Biochemist: The target is a bacterial plasmid stabilization protein.

Target sequence: MYELRYLEQAKTDLLRIKRYIAKESGSNDVALQYTKKLRQQCQKLAELPGTMGRARPELMEGVRSFPHGNYVILFRYIDSVLEIISIIEGHRDIEELFRQ

Starting minibinder: SNALNGKNGSKAELEKELKKFEKKLEKIVKAGSDNGLLEALDAHNALVDKIDPPGGPSDDVAKAARKGFRIFIKYLRKLKKAKEAKAAQ

A model of the two together, with the target as the first chain:
Amino acid sequence: MYELRYLEQAKTDLLRIKRYIAKESGSNDVALQYTKKLRQQCQKLAELPGTMGRARPELMEGVRSFPHGNYVILFRYIDSVLEIISIIEGHRDIEELFRQ
Amino acid sequence: SNALNGKNGSKAELEKELKKFEKKLEKIVKAGSDNGLLEALDAHNALVDKIDPPGGPSDDVAKAARKGFRIFIKYLRKLKKAKEAKAAQ
């Protein structure tokens, strides 16, 4: 079992997603519940033994991806920590994000 | 040809699920249930994941997931408008 940690970019991504859903639904509760499901998926990645998701060495060594609906969770295992790097829309050019 | 047959099977199954998903959302919006839309999305995502289990999404699964999300947003907007119209009465 790994300690779950969100990098600052991932925290920003969760806030952006929450704000988007709140705007589209007119409901802060709907937005909170939607982003709760994303956080629950991240928790499962940290709780399960071994390496979850798909290795993405083309992005950076150790980086993995796991899909959740429209989004892709980018993360890595470092020692006893699972770091959530970012949560992005699955249509984006992920390779370009890591080159910068 | 074997790759085309495999992709056609998964693609057709994904399209069928998307149609069922949209019909379900339409009924939920008529019932006015915010939590119903979220529950339907969760069930839809679970079914999509089983059709093409992830090591990362295939192109077809990725497209289906994005289309499912767009449908979900469409019906969130419809529910918001319905609530606004009711409040104006």

Structural biologist: All structures here are modeled, and every binding effect is predicted rather than measured.

Biochemist: What happens when the first step introduces L38Y and F69Q into the binder?

Structural biologist: The pair is predicted to be very damaging. Binder Leu38, on helix 2, lay against target Val30, Gln33 and Tyr34, while Phe69, on helix 3, nestled among target Tyr20, Ile21, Tyr34, Asn70 and Tyr71. Polar glutamine probably suits that largely hydrophobic patch poorly, but the variant cannot be placed reliably, and neither mutation can be blamed alone.

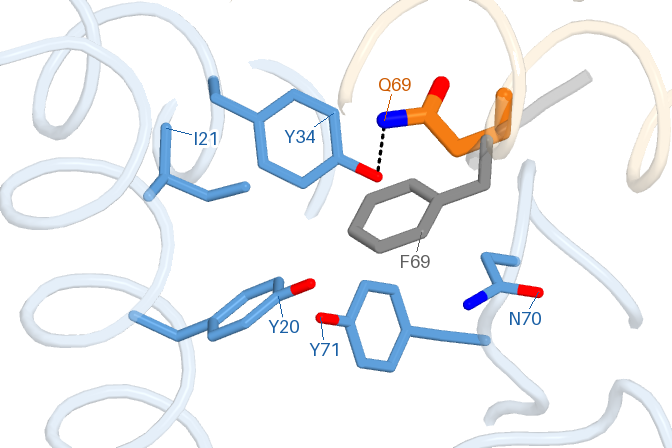
F69Q near target Tyr20, Ile21, Tyr34 and Tyr71, with the old side chain gray, the new one orange and target residues blue. Here and below, any dashes link polar atoms that lie close in one sampled model; the discussion ignores those that don't recur across predictions.

Biochemist: What about K80Y?

Structural biologist: It ranks far lower. Lys80, on helix 3, hydrogen-bonded to the backbone of target Lys23 and rested against Ser25 and Gly26. A rigid ring may not fit where flexible lysine does, though the variant's placement is uncertain.

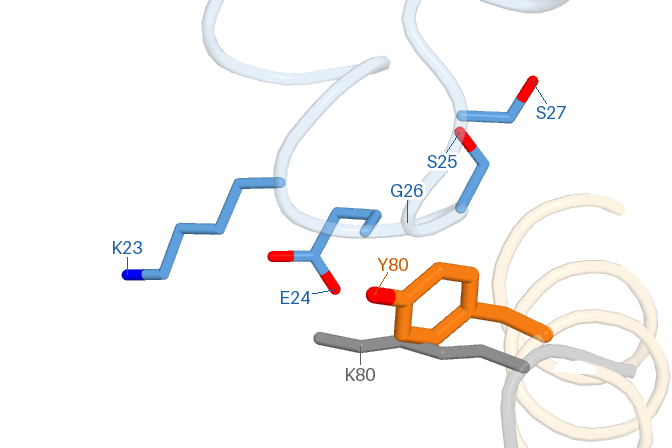
K80Y overlaid on the earlier pose, near target Lys23, Ser25 and Gly26.

Biochemist: And G55A, in the loop before helix 3?

Structural biologist: That comes out behind in the prediction. Glycine grazed target Gly53 and Arg54, whereas alanine grazes only Arg54. The loop may need glycine's backbone freedom.

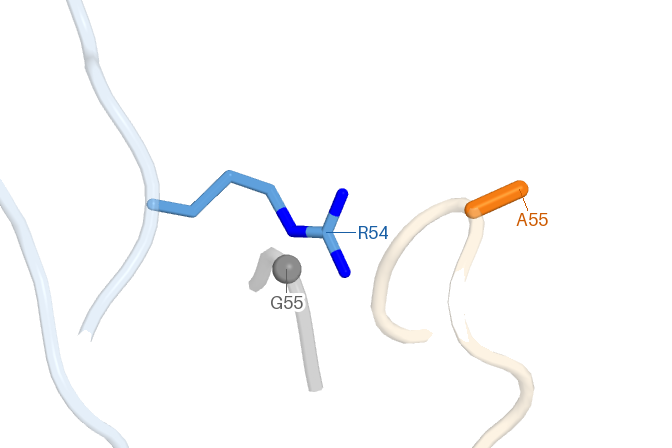
G55A beside target Arg54.

Biochemist: How do A65D and L76Y fare together?

Structural biologist: They score far below the start. On helix 3, Ala65 sat against target Gly69, and Leu76 against target Ser25 and Val30. Burying a charge or crowding in a ring could each be costly, but there is no dependable model of the complex to separate them.

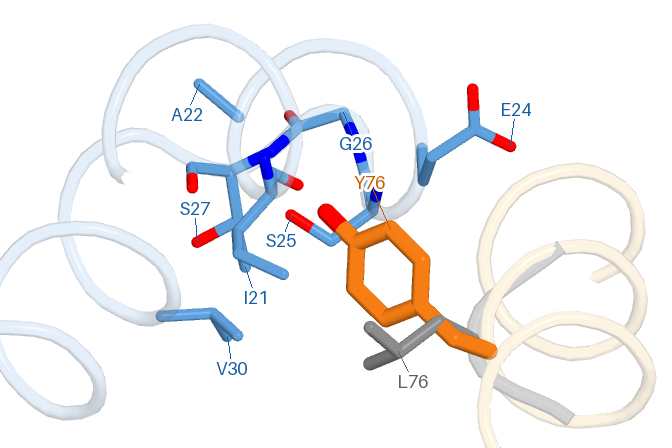
L76Y overlaid on the earlier pose, near target Ile21, Ser25 and Val30.

Biochemist: What does G56W do?

Structural biologist: It is predicted to be tolerated, ranking about level, so it is not kept. This loop glycine had no steady partner, while tryptophan lies across target Arg54, Ser65, Phe66 and Pro67. Binder Arg77 also gains packing against target Glu24. More contact need not mean a better rank.

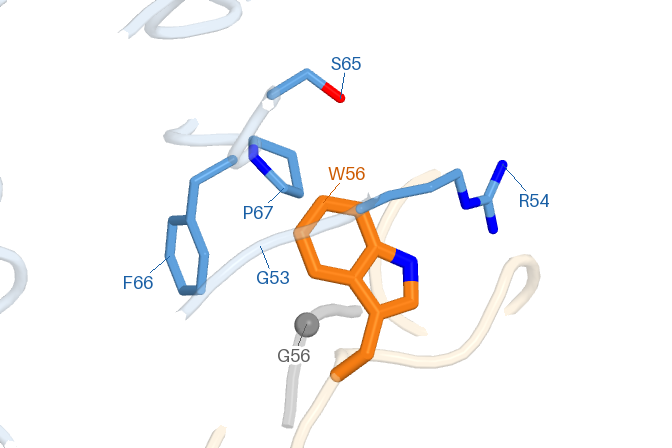
G56W with target Arg54, Ser65, Phe66 and Pro67.

Biochemist: And D52T, in the same loop?

Structural biologist: It comes out ahead and becomes the running best. Aspartate made no lasting contact, while threonine brushes target Phe66. A neutral side chain with a methyl group plausibly suits that aromatic neighbor better than a carboxylate does.

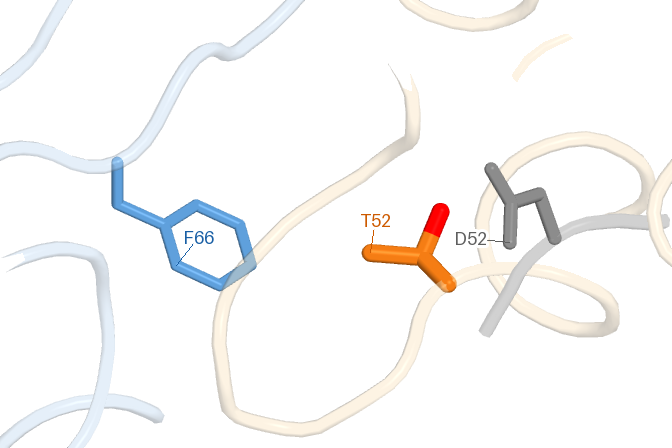
D52T beside target Phe66.

Biochemist: With Thr52 carried forward, how does F69L compare?

Structural biologist: It is computed to be strongly unfavorable. Phenylalanine occupied the patch around target Tyr20, Tyr34 and Tyr71, and with leucine no trustworthy arrangement emerges. Hydrophobicity alone seems insufficient, and the ring's size and flat shape probably matter.

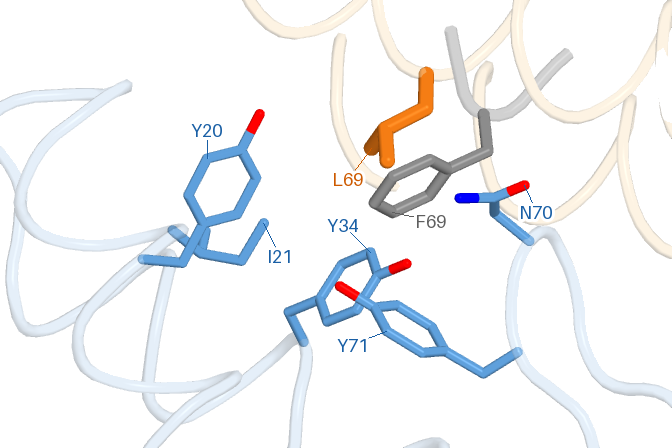
F69L among target Tyr20, Ile21, Tyr34, Asn70 and Tyr71.

Biochemist: What about R66K, on helix 3?

Structural biologist: It ranks lower. Arg66, which initially met target Asn70, touches and hydrogen-bonds to target His91 in the running best. Lysine keeps the charge and the packing but loses the hydrogen bond, which may explain the drop.

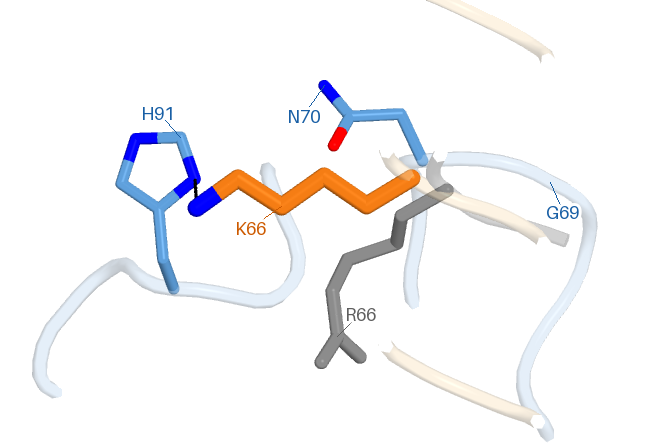
R66K near target Gly69, Asn70 and His91.

Biochemist: How does G56K fare?

Structural biologist: It scores about even with the running best, which stays unchanged. Glycine here lightly touched target Phe66, and lysine finds no steady partner. Binder Leu76 also loses contact with target Val30, at no evident cost.

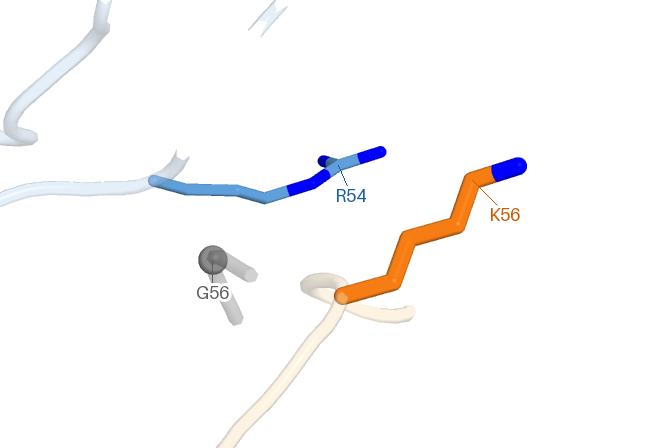
G56K with target Arg54.

Biochemist: And N45F combined with A65L?

Structural biologist: The pair is predicted to be tolerated, with no real gain, and is not kept. Asn45, on helix 2, only skimmed target His68, whereas phenylalanine presses against Tyr34, Lys37 and His68. Leu65 firms up the contact with target Gly69. Elsewhere, binder Leu37 replaces Asp34 against target Val30, and binder Asp42 loses its packing with target Lys37, so gains and losses may cancel.

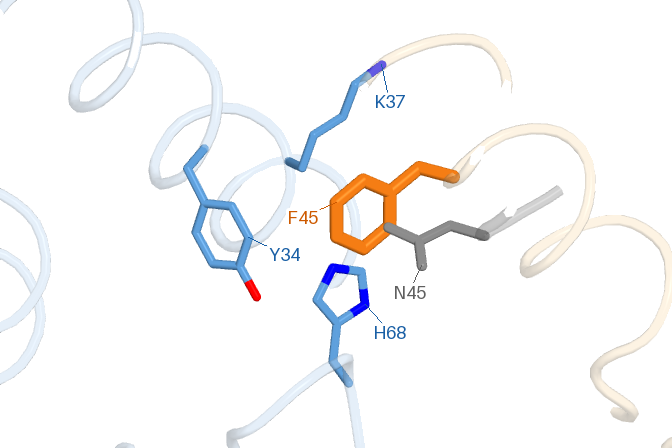
N45F near target Tyr34, Lys37 and His68.

Biochemist: What follows from R77H?

Structural biologist: It comes out far behind. Arg77, on helix 3, formed a salt bridge with target Glu24. Shorter, mostly neutral histidine leaves a hydrogen bond between the two backbones instead. Packing is also lost between binder Arg66 and target His91, and between binder Phe69 and target Tyr20, suggesting that the charge pair helps seat the whole helix.

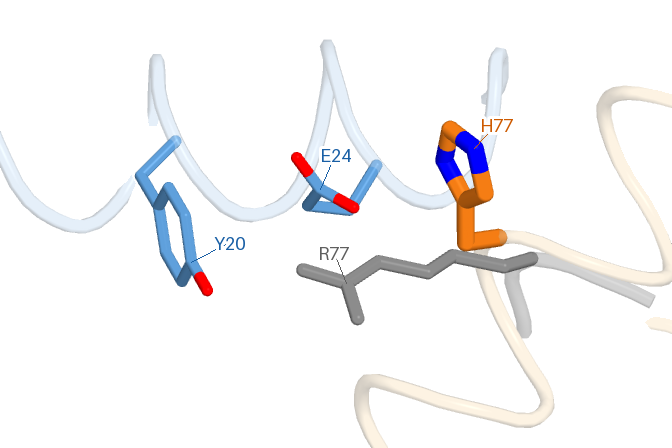
R77H with target Tyr20 and Glu24.

Biochemist: How about L38W?

Structural biologist: It ranks much lower. Leucine touched target Val30 and Gln33. Tryptophan also reaches Tyr34 and Lys37, but the binder shifts. Its Asn45 now meets target Gly69, and its Asp49 hydrogen-bonds to that glycine's backbone, while its Asp34, Asp42 and Pro57 lose their packing against target Val30, Lys37 and Pro67, respectively. A large ring seems to displace the binder, which would also fit the step containing L38Y.

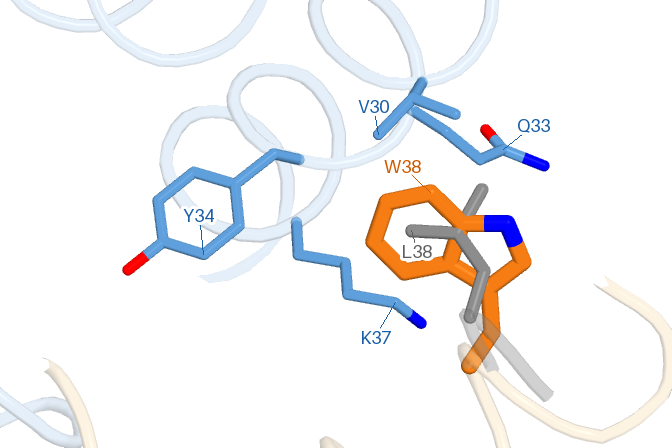
L38W with target Val30, Gln33, Tyr34 and Lys37.

Biochemist: And R66T?

Structural biologist: That is computed to be unfavorable. Short threonine gives up both the packing and the hydrogen bond with target His91, and merely grazes Asn70. Taken with R66K, this suggests that arginine's reach and hydrogen-bonding tip are useful here.

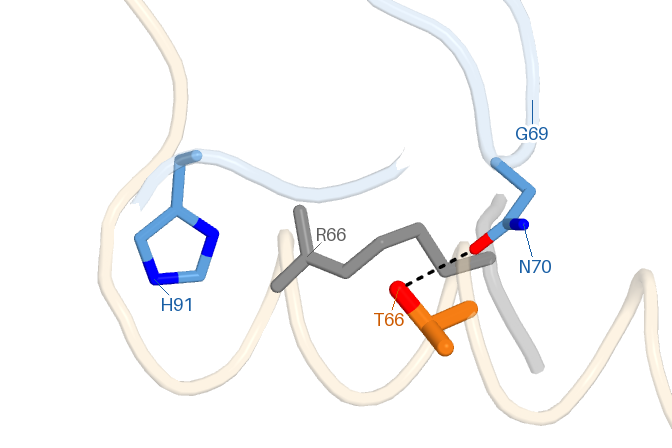
R66T near target Gly69, Asn70 and His91.

Biochemist: What does D49Q do on helix 2?

Structural biologist: It scores below the running best. Aspartate formed a salt bridge with target Lys44, while neutral glutamine leans on target Phe66. Binder Leu76 also slips off target Val30. The new packing apparently does not repay the lost charge pair.

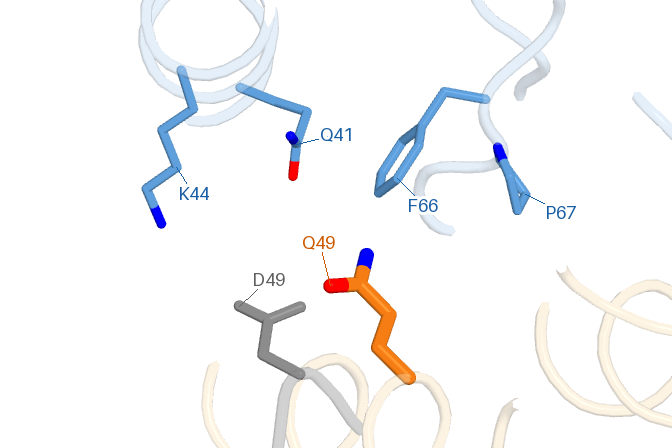
D49Q near target Gln41, Lys44, Phe66 and Pro67.

Biochemist: What about G56K together with A65V?

Structural biologist: This step is predicted to be advantageous, and both mutations join the running best. Valine sits against target Gly69, which alanine only brushed. Lys56 again gives up glycine's light touch on target Phe66, and binder Leu38 and Leu76 lose contact with target Gln33 and Val30, respectively. Since G56K alone changed little, valine probably helps by filling space over the target glycine, though it may depend on the lysine. Leucine made that contact too, without a gain alongside N45F, so shape or context may matter.

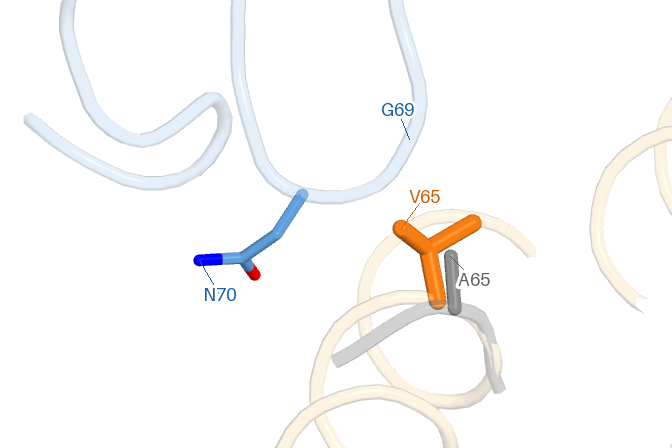
A65V beside target Gly69 and Asn70.

Biochemist: And E15D, on helix 1?

Structural biologist: It ranks higher and is carried forward. Neither glutamate nor the shorter aspartate has a steady target contact. Elsewhere, binder Leu41 gains packing against target Val30, and binder Lys56 approaches target Arg64, a potentially repulsive pairing. These contacts do not clearly explain the gain.

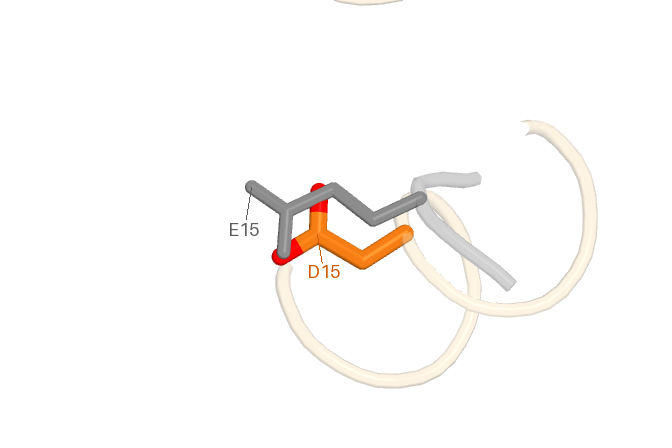
E15D, with no target residue close enough to be drawn.

Biochemist: Which design is best overall?

Structural biologist: The one carrying E15D, D52T, G56K and A65V. It ranks far above the start, and its interface is predicted with confidence.

Final sequence: SNALNGKNGSKAELDKELKKFEKKLEKIVKAGSDNGLLEALDAHNALVDKITPPGKPSDDVAKAVRKGFRIFIKYLRKLKKAKEAKAAQ

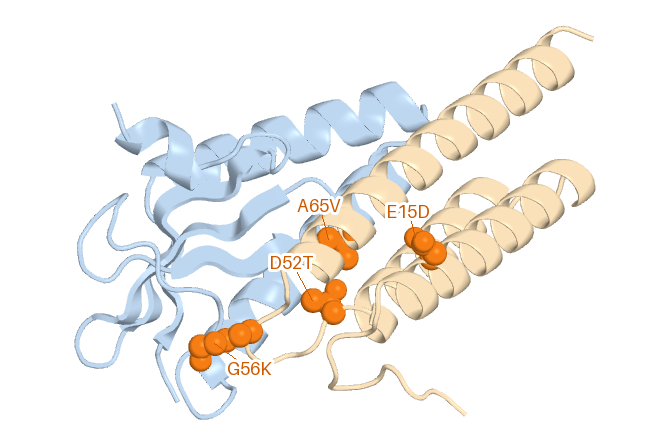
The final complex, with the target pale blue, the binder pale orange and side chains that differ from the start as orange spheres.

Biochemist: So what does this target want from a binder?

Structural biologist: The predictions favor a hydrophobic core built on binder Phe69, set among target Tyr20, Ile21, Tyr34 and Tyr71 and flanked by binder Leu41, Phe72, Ile73 and Leu76. Around it, they favor long, basic binder side chains: Arg77 for target Glu24, Lys80 for the backbone of target Lys23, and Arg66 near target Gly90 and His91. Binder position 49 seems to need an acid, which pairs with target Lys37 in the final model. Compact side chains suit the remaining sites, with binder Thr52 on target Phe66, binder Val65 on target Gly69, and binder Gly55 hydrogen-bonding through its backbone to target Gly53.

The predictions argue against large rings at binder positions 38 and 80, removing the ring at 69, adding a side chain at 55, or giving up the polar contacts at 49, 66 and 77. Extra bulk that adds contacts, as at 56, does not by itself improve predicted binding.